# Mutating a minibinder against an archaeal Mrr domain protein

The starting design is a 73-residue minibinder that lays its first helix across strands, loops and a helix of the target, a type IV restriction endonuclease Mrr domain-containing protein from unclassified archaea. All structures and outcomes here are model predictions, not experimental findings.

Target sequence: MGSAIINPLKSGKNYSLMELLAKLENCDWKDFEQIISEVFETHNYKSFWNVNLTINGKRRQFDVVSVKNAKHLLIECKKWGNKKSRLSALRNAAVKHKEKCGFYKEFVNQDVLPVIIIYNDECVKELENVYVVPLNKLNDFILGLP

Starting binder sequence: MKPDLDAKIFQIIVKLFTVEEYIAKLEAIIEKLSKSSSDKEKYKKYKYYLKLKKKIRKKLQKRLKKYEKLLKQ

The two are predicted to dock like this:
Amino acid sequence: MGSAIINPLKSGKNYSLMELLAKLENCDWKDFEQIISEVFETHNYKSFWNVNLTINGKRRQFDVVSVKNAKHLLIECKKWGNKKSRLSALRNAAVKHKEKCGFYKEFVNQDVLPVIIIYNDECVKELENVYVVPLNKLNDFILGLP
Amino acid sequence: MKPDLDAKIFQIIVKLFTVEEYIAKLEAIIEKLSKSSSDKEKYKKYKYYLKLKKKIRKKLQKRLKKYEKLLKQ
């Protein structure tokens, strides 16, 4: 109910990048995706959170979509709290995310970069051609993008 | 809700952002060229590209308004 078809970055509150990164450490599960979207906005991305799209008759949800320079980052947020992820669960999530991103890529016909953001650093940077980014390395990851 | 309308609106919004990025880059290039006054052919070429991108922006803006009206029905 609460998510619009288009979820424009909201209410005009302007937090600094450092304030946003600090908020991610202690945010409510519901606010996580919005705060990540705002982090990307501080890096001049156009970002959306809780994106629901009907693609080829199937409704698909993306946690965060961030766009810059005709490249689309498709971001899945794994909010498994402070618990460590099992590698097999993370790999399965990457496979499912990659497939979903494939449908999106066909739809937009532009460069697509699949990303999973996780809470804890699992010392894995990529699975199934999906970037894996822990929160504490999120800002560095964004700065390393073209 | 009409099928695919949400995806069409989303696509237009991201295309608008992309074209605004191109327009901003072109305006920066044209600004530099106008100050140097050394390359009239480049200046004319980039002014033409800017005109084309502004036409695309206008078409996308019009289409967005149309789809937003349909969404409210």

Binder Asp6 makes polar contacts near the beginning of that helix. Phe10, Ile13, Val14 and Phe17 follow along a largely hydrophobic stretch of the target, and Glu21 and Lys25 reach the loop around target Asn69. Binder Leu71, on the second helix, touches target Ile5.

Each design is made from the running best and compared with it. Its mutations are dropped unless stated otherwise.

## F10V

What happens when binder Phe10 becomes valine?

Result: Computed binding goes down sharply. The phenyl ring sits among target Ile6, Phe48, Val51, Leu53, Val65 and Tyr104, and with valine the model cannot place the binder reliably. Valine is also hydrophobic, but probably too short to fill this pocket.

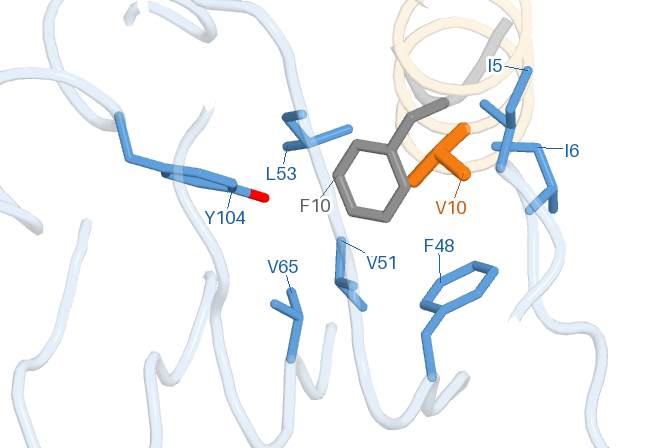
F10V overlaid on the earlier pose near target Phe48, Leu53 and Tyr104, with the old side chain gray, the new one orange and target residues blue. Throughout, dashed lines are the polar contacts of just the one model drawn; the description keeps to bonds found in a majority of the models.

## F17L and L71Y

How does the binder fare with leucine at 17 and tyrosine at 71?

Result: It is predicted to bind far more weakly, and its position becomes uncertain. Phe17 rests against target Lys46 and Val67, where leucine would offer less flat surface. Tyrosine also adds bulk to the second helix beside target Ile5, so either mutation could be responsible.

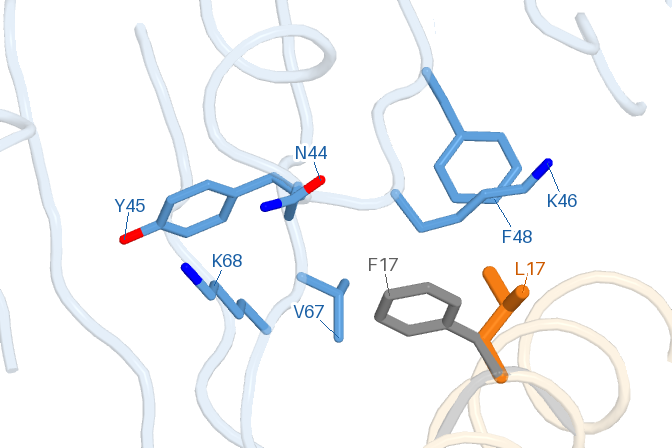
F17L overlaid on the earlier pose, near target Lys46 and Val67.

## D4E and D6E

What follows from lengthening binder Asp4 and Asp6 to glutamate?

Result: The pair is predicted to strengthen binding. Asp4 only grazes target Thr54 and Gly57, whereas Glu4 packs against Thr54, as binder Pro3 now does too. Glu6 keeps the contact with target Ile5 but gives up Asp6's hydrogen bonds to Thr54 and salt bridge to Arg59. Binder Phe10 also loses target Ile6, and Leu71 loses Ile5.

The added reach may seat this end of the helix better, though with so much lost, the contacts do not fully explain the gain. Both mutations enter the running best.

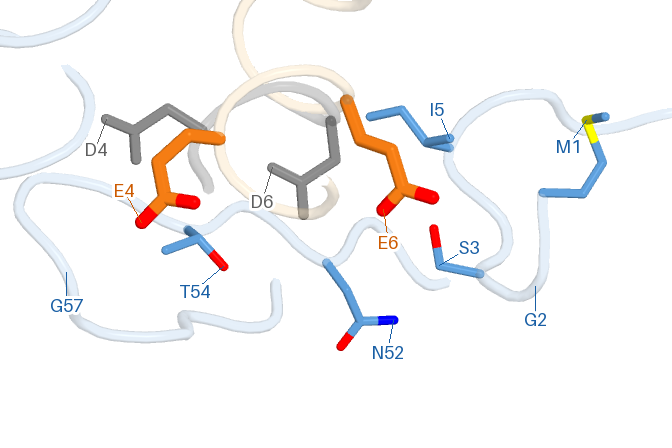
D4E and D6E, with target Ile5, Thr54 and Gly57.

## F17E and T18V

What is the effect of glutamate at binder position 17 and valine at 18?

Result: The design is much less likely to bind, by the model, and has no dependable placement. Glutamate might pair with target Lys46, but it puts a charge where the ring covers Val67. Valine removes the hydroxyl of Thr18, which lies against target Ala70. The two effects cannot be separated.

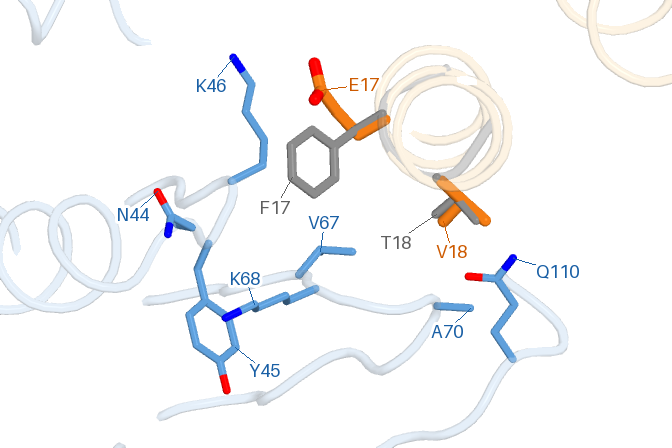
F17E and T18V overlaid on the earlier pose, near target Lys46, Val67 and Ala70.

## F10L and F17K

What if binder Phe10 becomes leucine and Phe17 becomes lysine?

Result: These mutations are predicted to impair binding severely, leaving the arrangement unresolved. Leucine would fill less of the pocket around target Phe48 and Leu53, while lysine replaces a ring with a positive charge beside target Lys46. Either could be costly.

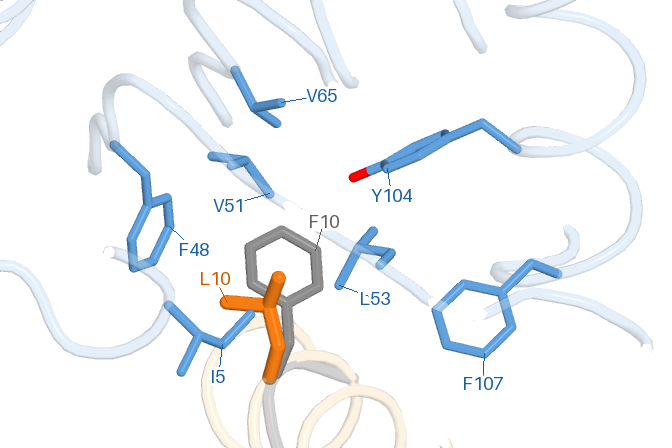
F10L overlaid on the earlier pose, among target Phe48, Leu53 and Tyr104.

## E6L and K25E

How do leucine at binder position 6 and glutamate at 25 affect the design?

Result: Computed binding drops steeply, and no trustworthy complex emerges. Leucine would seem to suit target Ile5, which Glu6 touches, but it removes a charge. Glutamate cannot donate a hydrogen bond as Lys25 does to target Asn69. The blame may lie with either mutation or both.

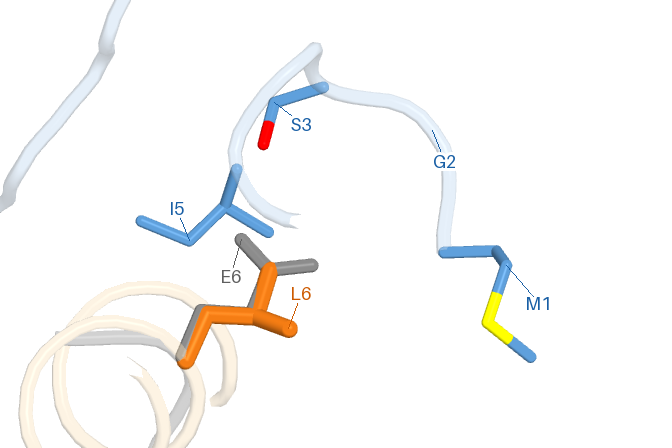
E6L overlaid on the earlier pose, near target Ser3 and Ile5.

## I13V

What does shortening binder Ile13 to valine do?

Result: Predicted binding is essentially unchanged. Both side chains pack against target Phe48, suggesting that isoleucine's extra carbon adds little. The running best keeps Ile13.

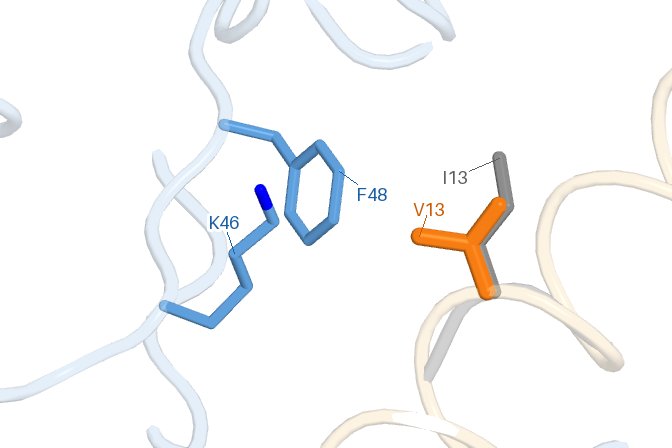
I13V beside target Lys46 and Phe48.

## V14Y and F17L

What comes of tyrosine at binder position 14 together with leucine at 17?

Result: The combination is predicted to weaken binding greatly, and the model settles on no clear fit. Val14 nestles against target Phe48 and His72, where tyrosine may be too large. Leucine again removes the ring from target Lys46 and Val67, so the loss cannot be assigned to crowding alone.

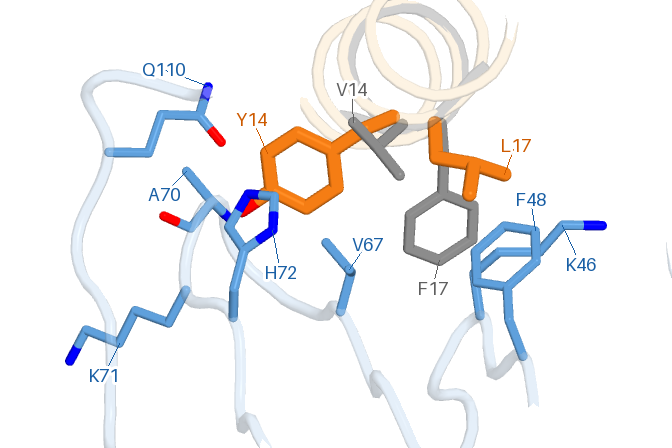
V14Y and F17L overlaid on the earlier pose, near target Phe48, Val67 and His72.

## Q11R

What happens when binder Gln11 becomes arginine?

Result: The design is predicted to bind more tightly. Like glutamine, arginine packs against target Phe107 and hydrogen-bonds to its backbone, but it also reaches Val108. Elsewhere, binder Glu4 gains a hydrogen bond to the backbone of target Gly57, and Ala7 meets Leu53. The longer chain probably helps by covering more of the target helix while retaining a hydrogen-bond donor. Q11R joins D4E and D6E in the running best.

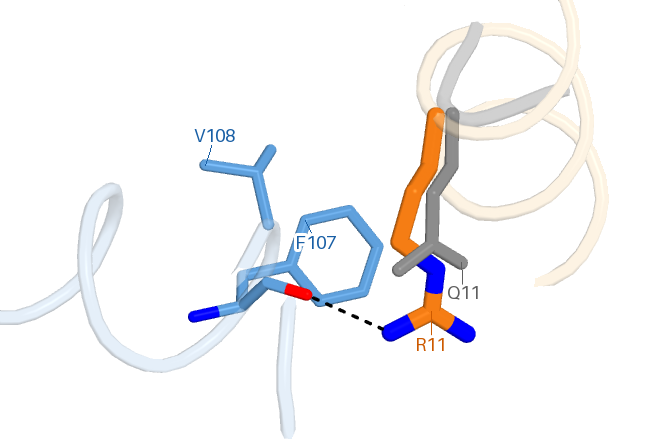
Q11R beside target Phe107 and Val108.

## E6D

How does the binder respond when Glu6 returns to aspartate?

Result: Computed binding goes down. Glu6 packs against target Ile5, while aspartate merely brushes Ile5, Asn52, Leu53, Thr54 and Arg59, without recovering its original polar bonds. The charge is the same, so length probably matters. This suggests that D6E contributed to the earlier gain.

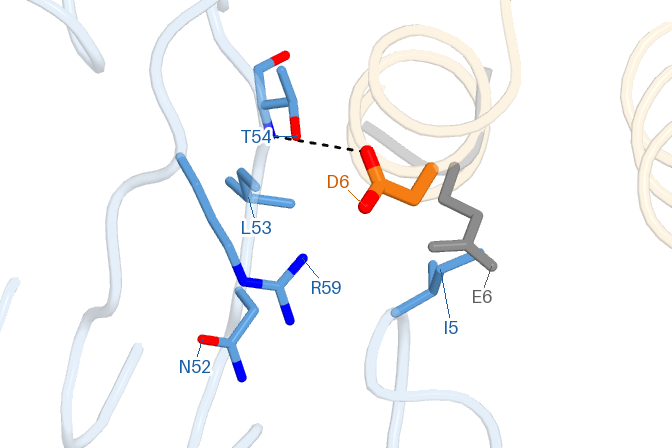
E6D with target Ile5, Thr54 and Arg59.

## E21R

What is the effect of reversing the charge of binder Glu21 with arginine?

Result: This mutation is predicted to impair binding heavily, and the binder's placement becomes doubtful. Glu21 lies against target Lys68 and accepts a hydrogen bond from the backbone of Asn69. Arginine's side chain cannot accept that bond, and its charge may be unwelcome beside the lysine.

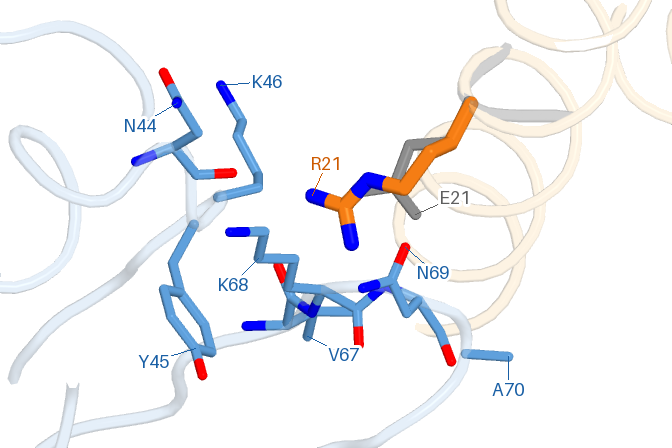
E21R overlaid on the earlier pose, near target Lys68 and Asn69.

## F10V and F17I

What follows from valine at binder position 10 and isoleucine at 17?

Result: By the model, binding is far less likely, with no convincing arrangement. Smaller branched chains replace the rings in the target's Phe48 pocket and against its Lys46 and Val67. F10V alone already caused a large predicted loss, so this design says little about isoleucine at 17.

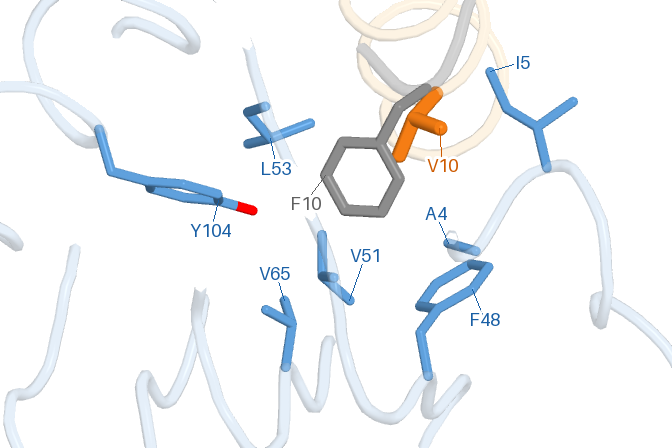
F10V overlaid on the earlier pose, among target Phe48, Val51 and Leu53.

## A7K and E21H

How does the design fare with lysine at binder position 7 and histidine at 21?

Result: It is predicted to bind much more weakly, and the model is unsure where it sits. Ala7 fits against target Leu53 and Phe107, a spot that may be too tight and hydrophobic for lysine. Histidine removes the carboxylate beside target Lys68 and Asn69. Either is a plausible cause.

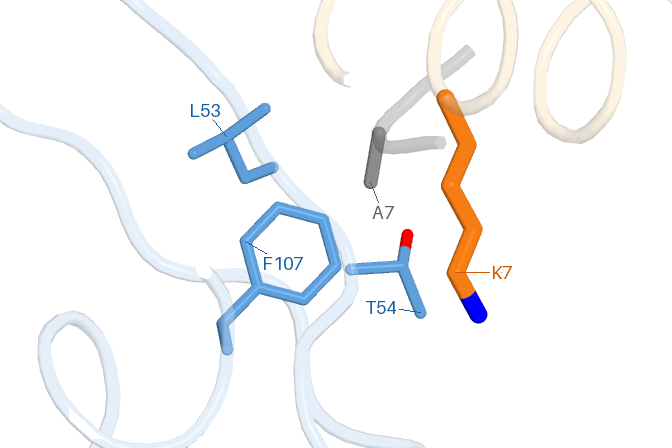
A7K with target Leu53, Thr54 and Phe107.

## F10Y and T18D

What if binder Phe10 becomes tyrosine and Thr18 becomes aspartate?

Result: Computed binding falls a long way, leaving no reliable placement. Tyrosine keeps the ring but brings a hydroxyl toward target Val51, Leu53 and Val65, while aspartate sets a charge beside target Ala70. Burying either polar group could be unfavorable.

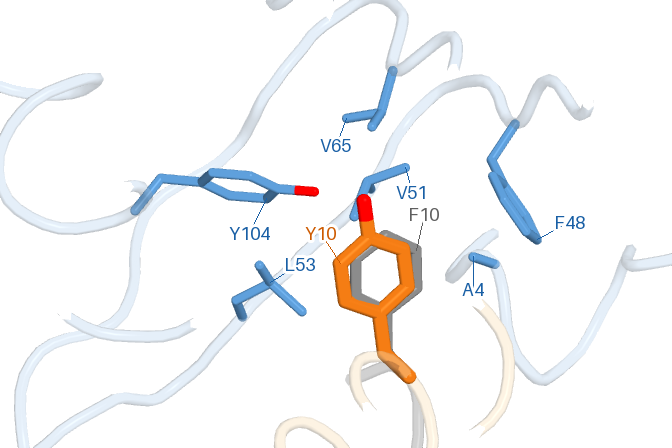
F10Y overlaid on the earlier pose, among target Val51, Leu53, Val65 and Tyr104.

## K8P and F10L

What do proline at binder position 8 and leucine at 10 do?

Result: They are predicted to weaken binding drastically. The binder adopts a different pose, with Leu10 against target Val67 instead of in the pocket Phe10 occupies. Lys8 only skims target Phe107, and proline makes no lasting contact. Proline may distort the helix, leucine may underfill the pocket, or both.

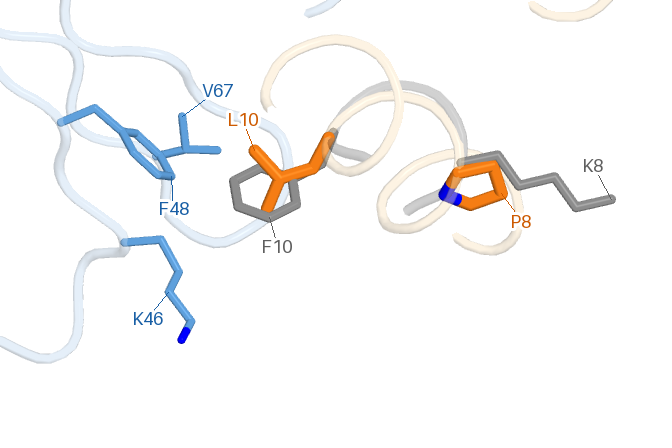
K8P and F10L with the old binder overlaid on the new pose, near target Lys46, Phe48 and Val67.

## R11W and E21F

What comes of tryptophan at binder position 11 and phenylalanine at 21?

Result: The design is predicted to bind far more weakly. Trp11 adds target Leu53 and Tyr104 to arginine's contacts but loses the hydrogen bond to Phe107. Phe21 touches target Asn69 and Ala70, giving up glutamate's backbone hydrogen bond.

The binder shifts: its Glu6, Ile13 and Phe17 gain contacts, while Pro3 and Glu4 lose their hold on target Thr54 and Gly57. The new packing apparently cannot make up for these losses.

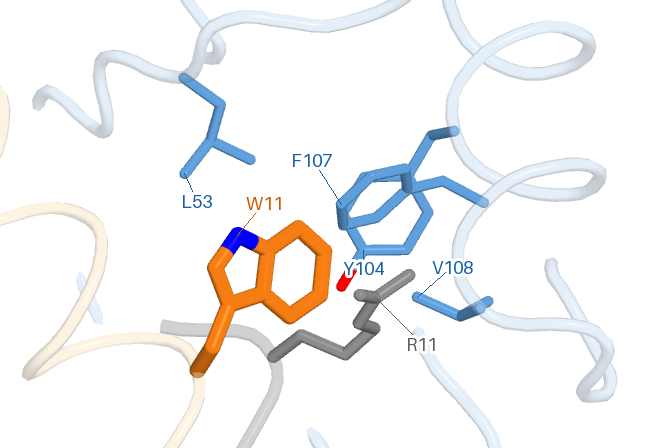
R11W with target Leu53, Tyr104, Phe107 and Val108.

## F10Y and R11K

How do tyrosine at binder position 10 and lysine at 11 affect the design?

Result: Computed binding goes down markedly. Tyr10 hydrogen-bonds to target Tyr104 and touches Phe107, but leaves Val51 and Val65. Lys11 keeps the hydrogen bond to Phe107 and loses Val108. As the binder shifts, its Pro3, Glu4 and Ala7 also lose interactions. The hydroxyl may keep the ring from seating fully, though lysine could share the blame.

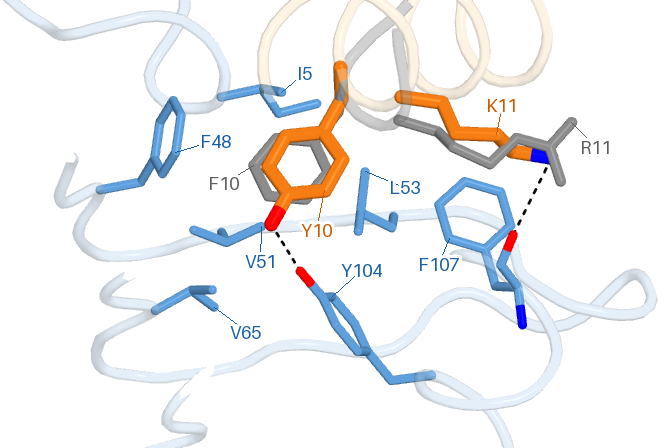
F10Y and R11K with target Val51, Val65, Tyr104 and Phe107.

## E6R and A7P

What happens with arginine at binder position 6 and proline at 7?

Result: The pair is predicted to impair binding severely, and the complex is poorly defined. Arginine reverses the charge beside target Ile5. Proline removes a backbone hydrogen-bond donor where Ala7 meets target Leu53 and Phe107, possibly bending the helix. Neither effect is isolated.

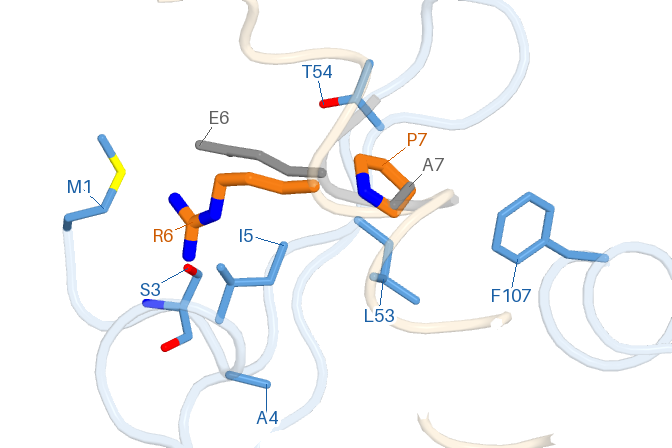
E6R and A7P overlaid on the earlier pose, near target Ile5, Leu53 and Phe107.

## The final design

The best design overall carries D4E, D6E and Q11R. It is predicted to bind much more tightly than the starting design, and the model is confident of its interface.

Final binder sequence: MKPELEAKIFRIIVKLFTVEEYIAKLEAIIEKLSKSSSDKEKYKKYKYYLKLKKKIRKKLQKRLKKYEKLLKQ

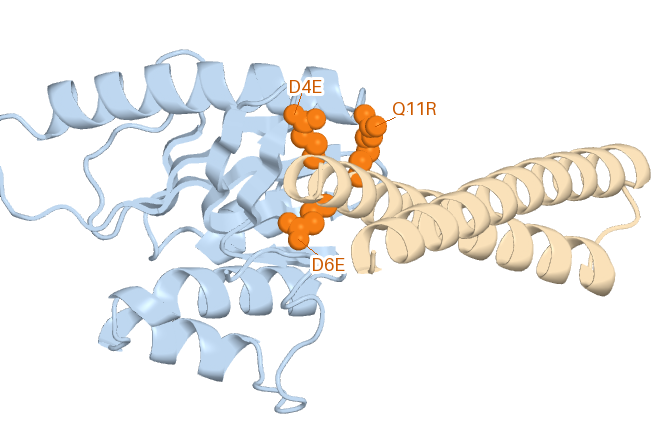
The final complex, with the target pale blue, the binder pale orange and the side chains that differ from the start as orange spheres.

## What this target wants from a binder

The predictions favor one helix with a hydrophobic middle and polar contacts on either side. Binder Phe10 fills the pocket formed by target Phe48, Val51, Leu53, Val65 and Tyr104. Valine there is enough to cause a large predicted loss, and designs with leucine or tyrosine also fare badly. Phe17 against target Lys46 and Val67 looks worth keeping, although it is never mutated alone. Position 13 accepts isoleucine or valine, while small residues seem suited to 7 and 14.

Around this core, the model favors long side chains: Glu6 against target Ile5, Arg11 across target Phe107 and Val108, and, less certainly, Glu4 beside target Thr54 and Gly57. Glu21 supplies an acceptor for the backbone of target Asn69. Thr18 and Lys25 also touch that loop, but their individual worth is untested.

The predictions argue against shrinking Phe10, shortening Glu6 or reversing the charge at 21. On evidence from paired mutations only, they also discourage proline in the binding helix, bulk at 7 or 14, and trading the hydrogen bonds at 11 and 21 for aromatic packing.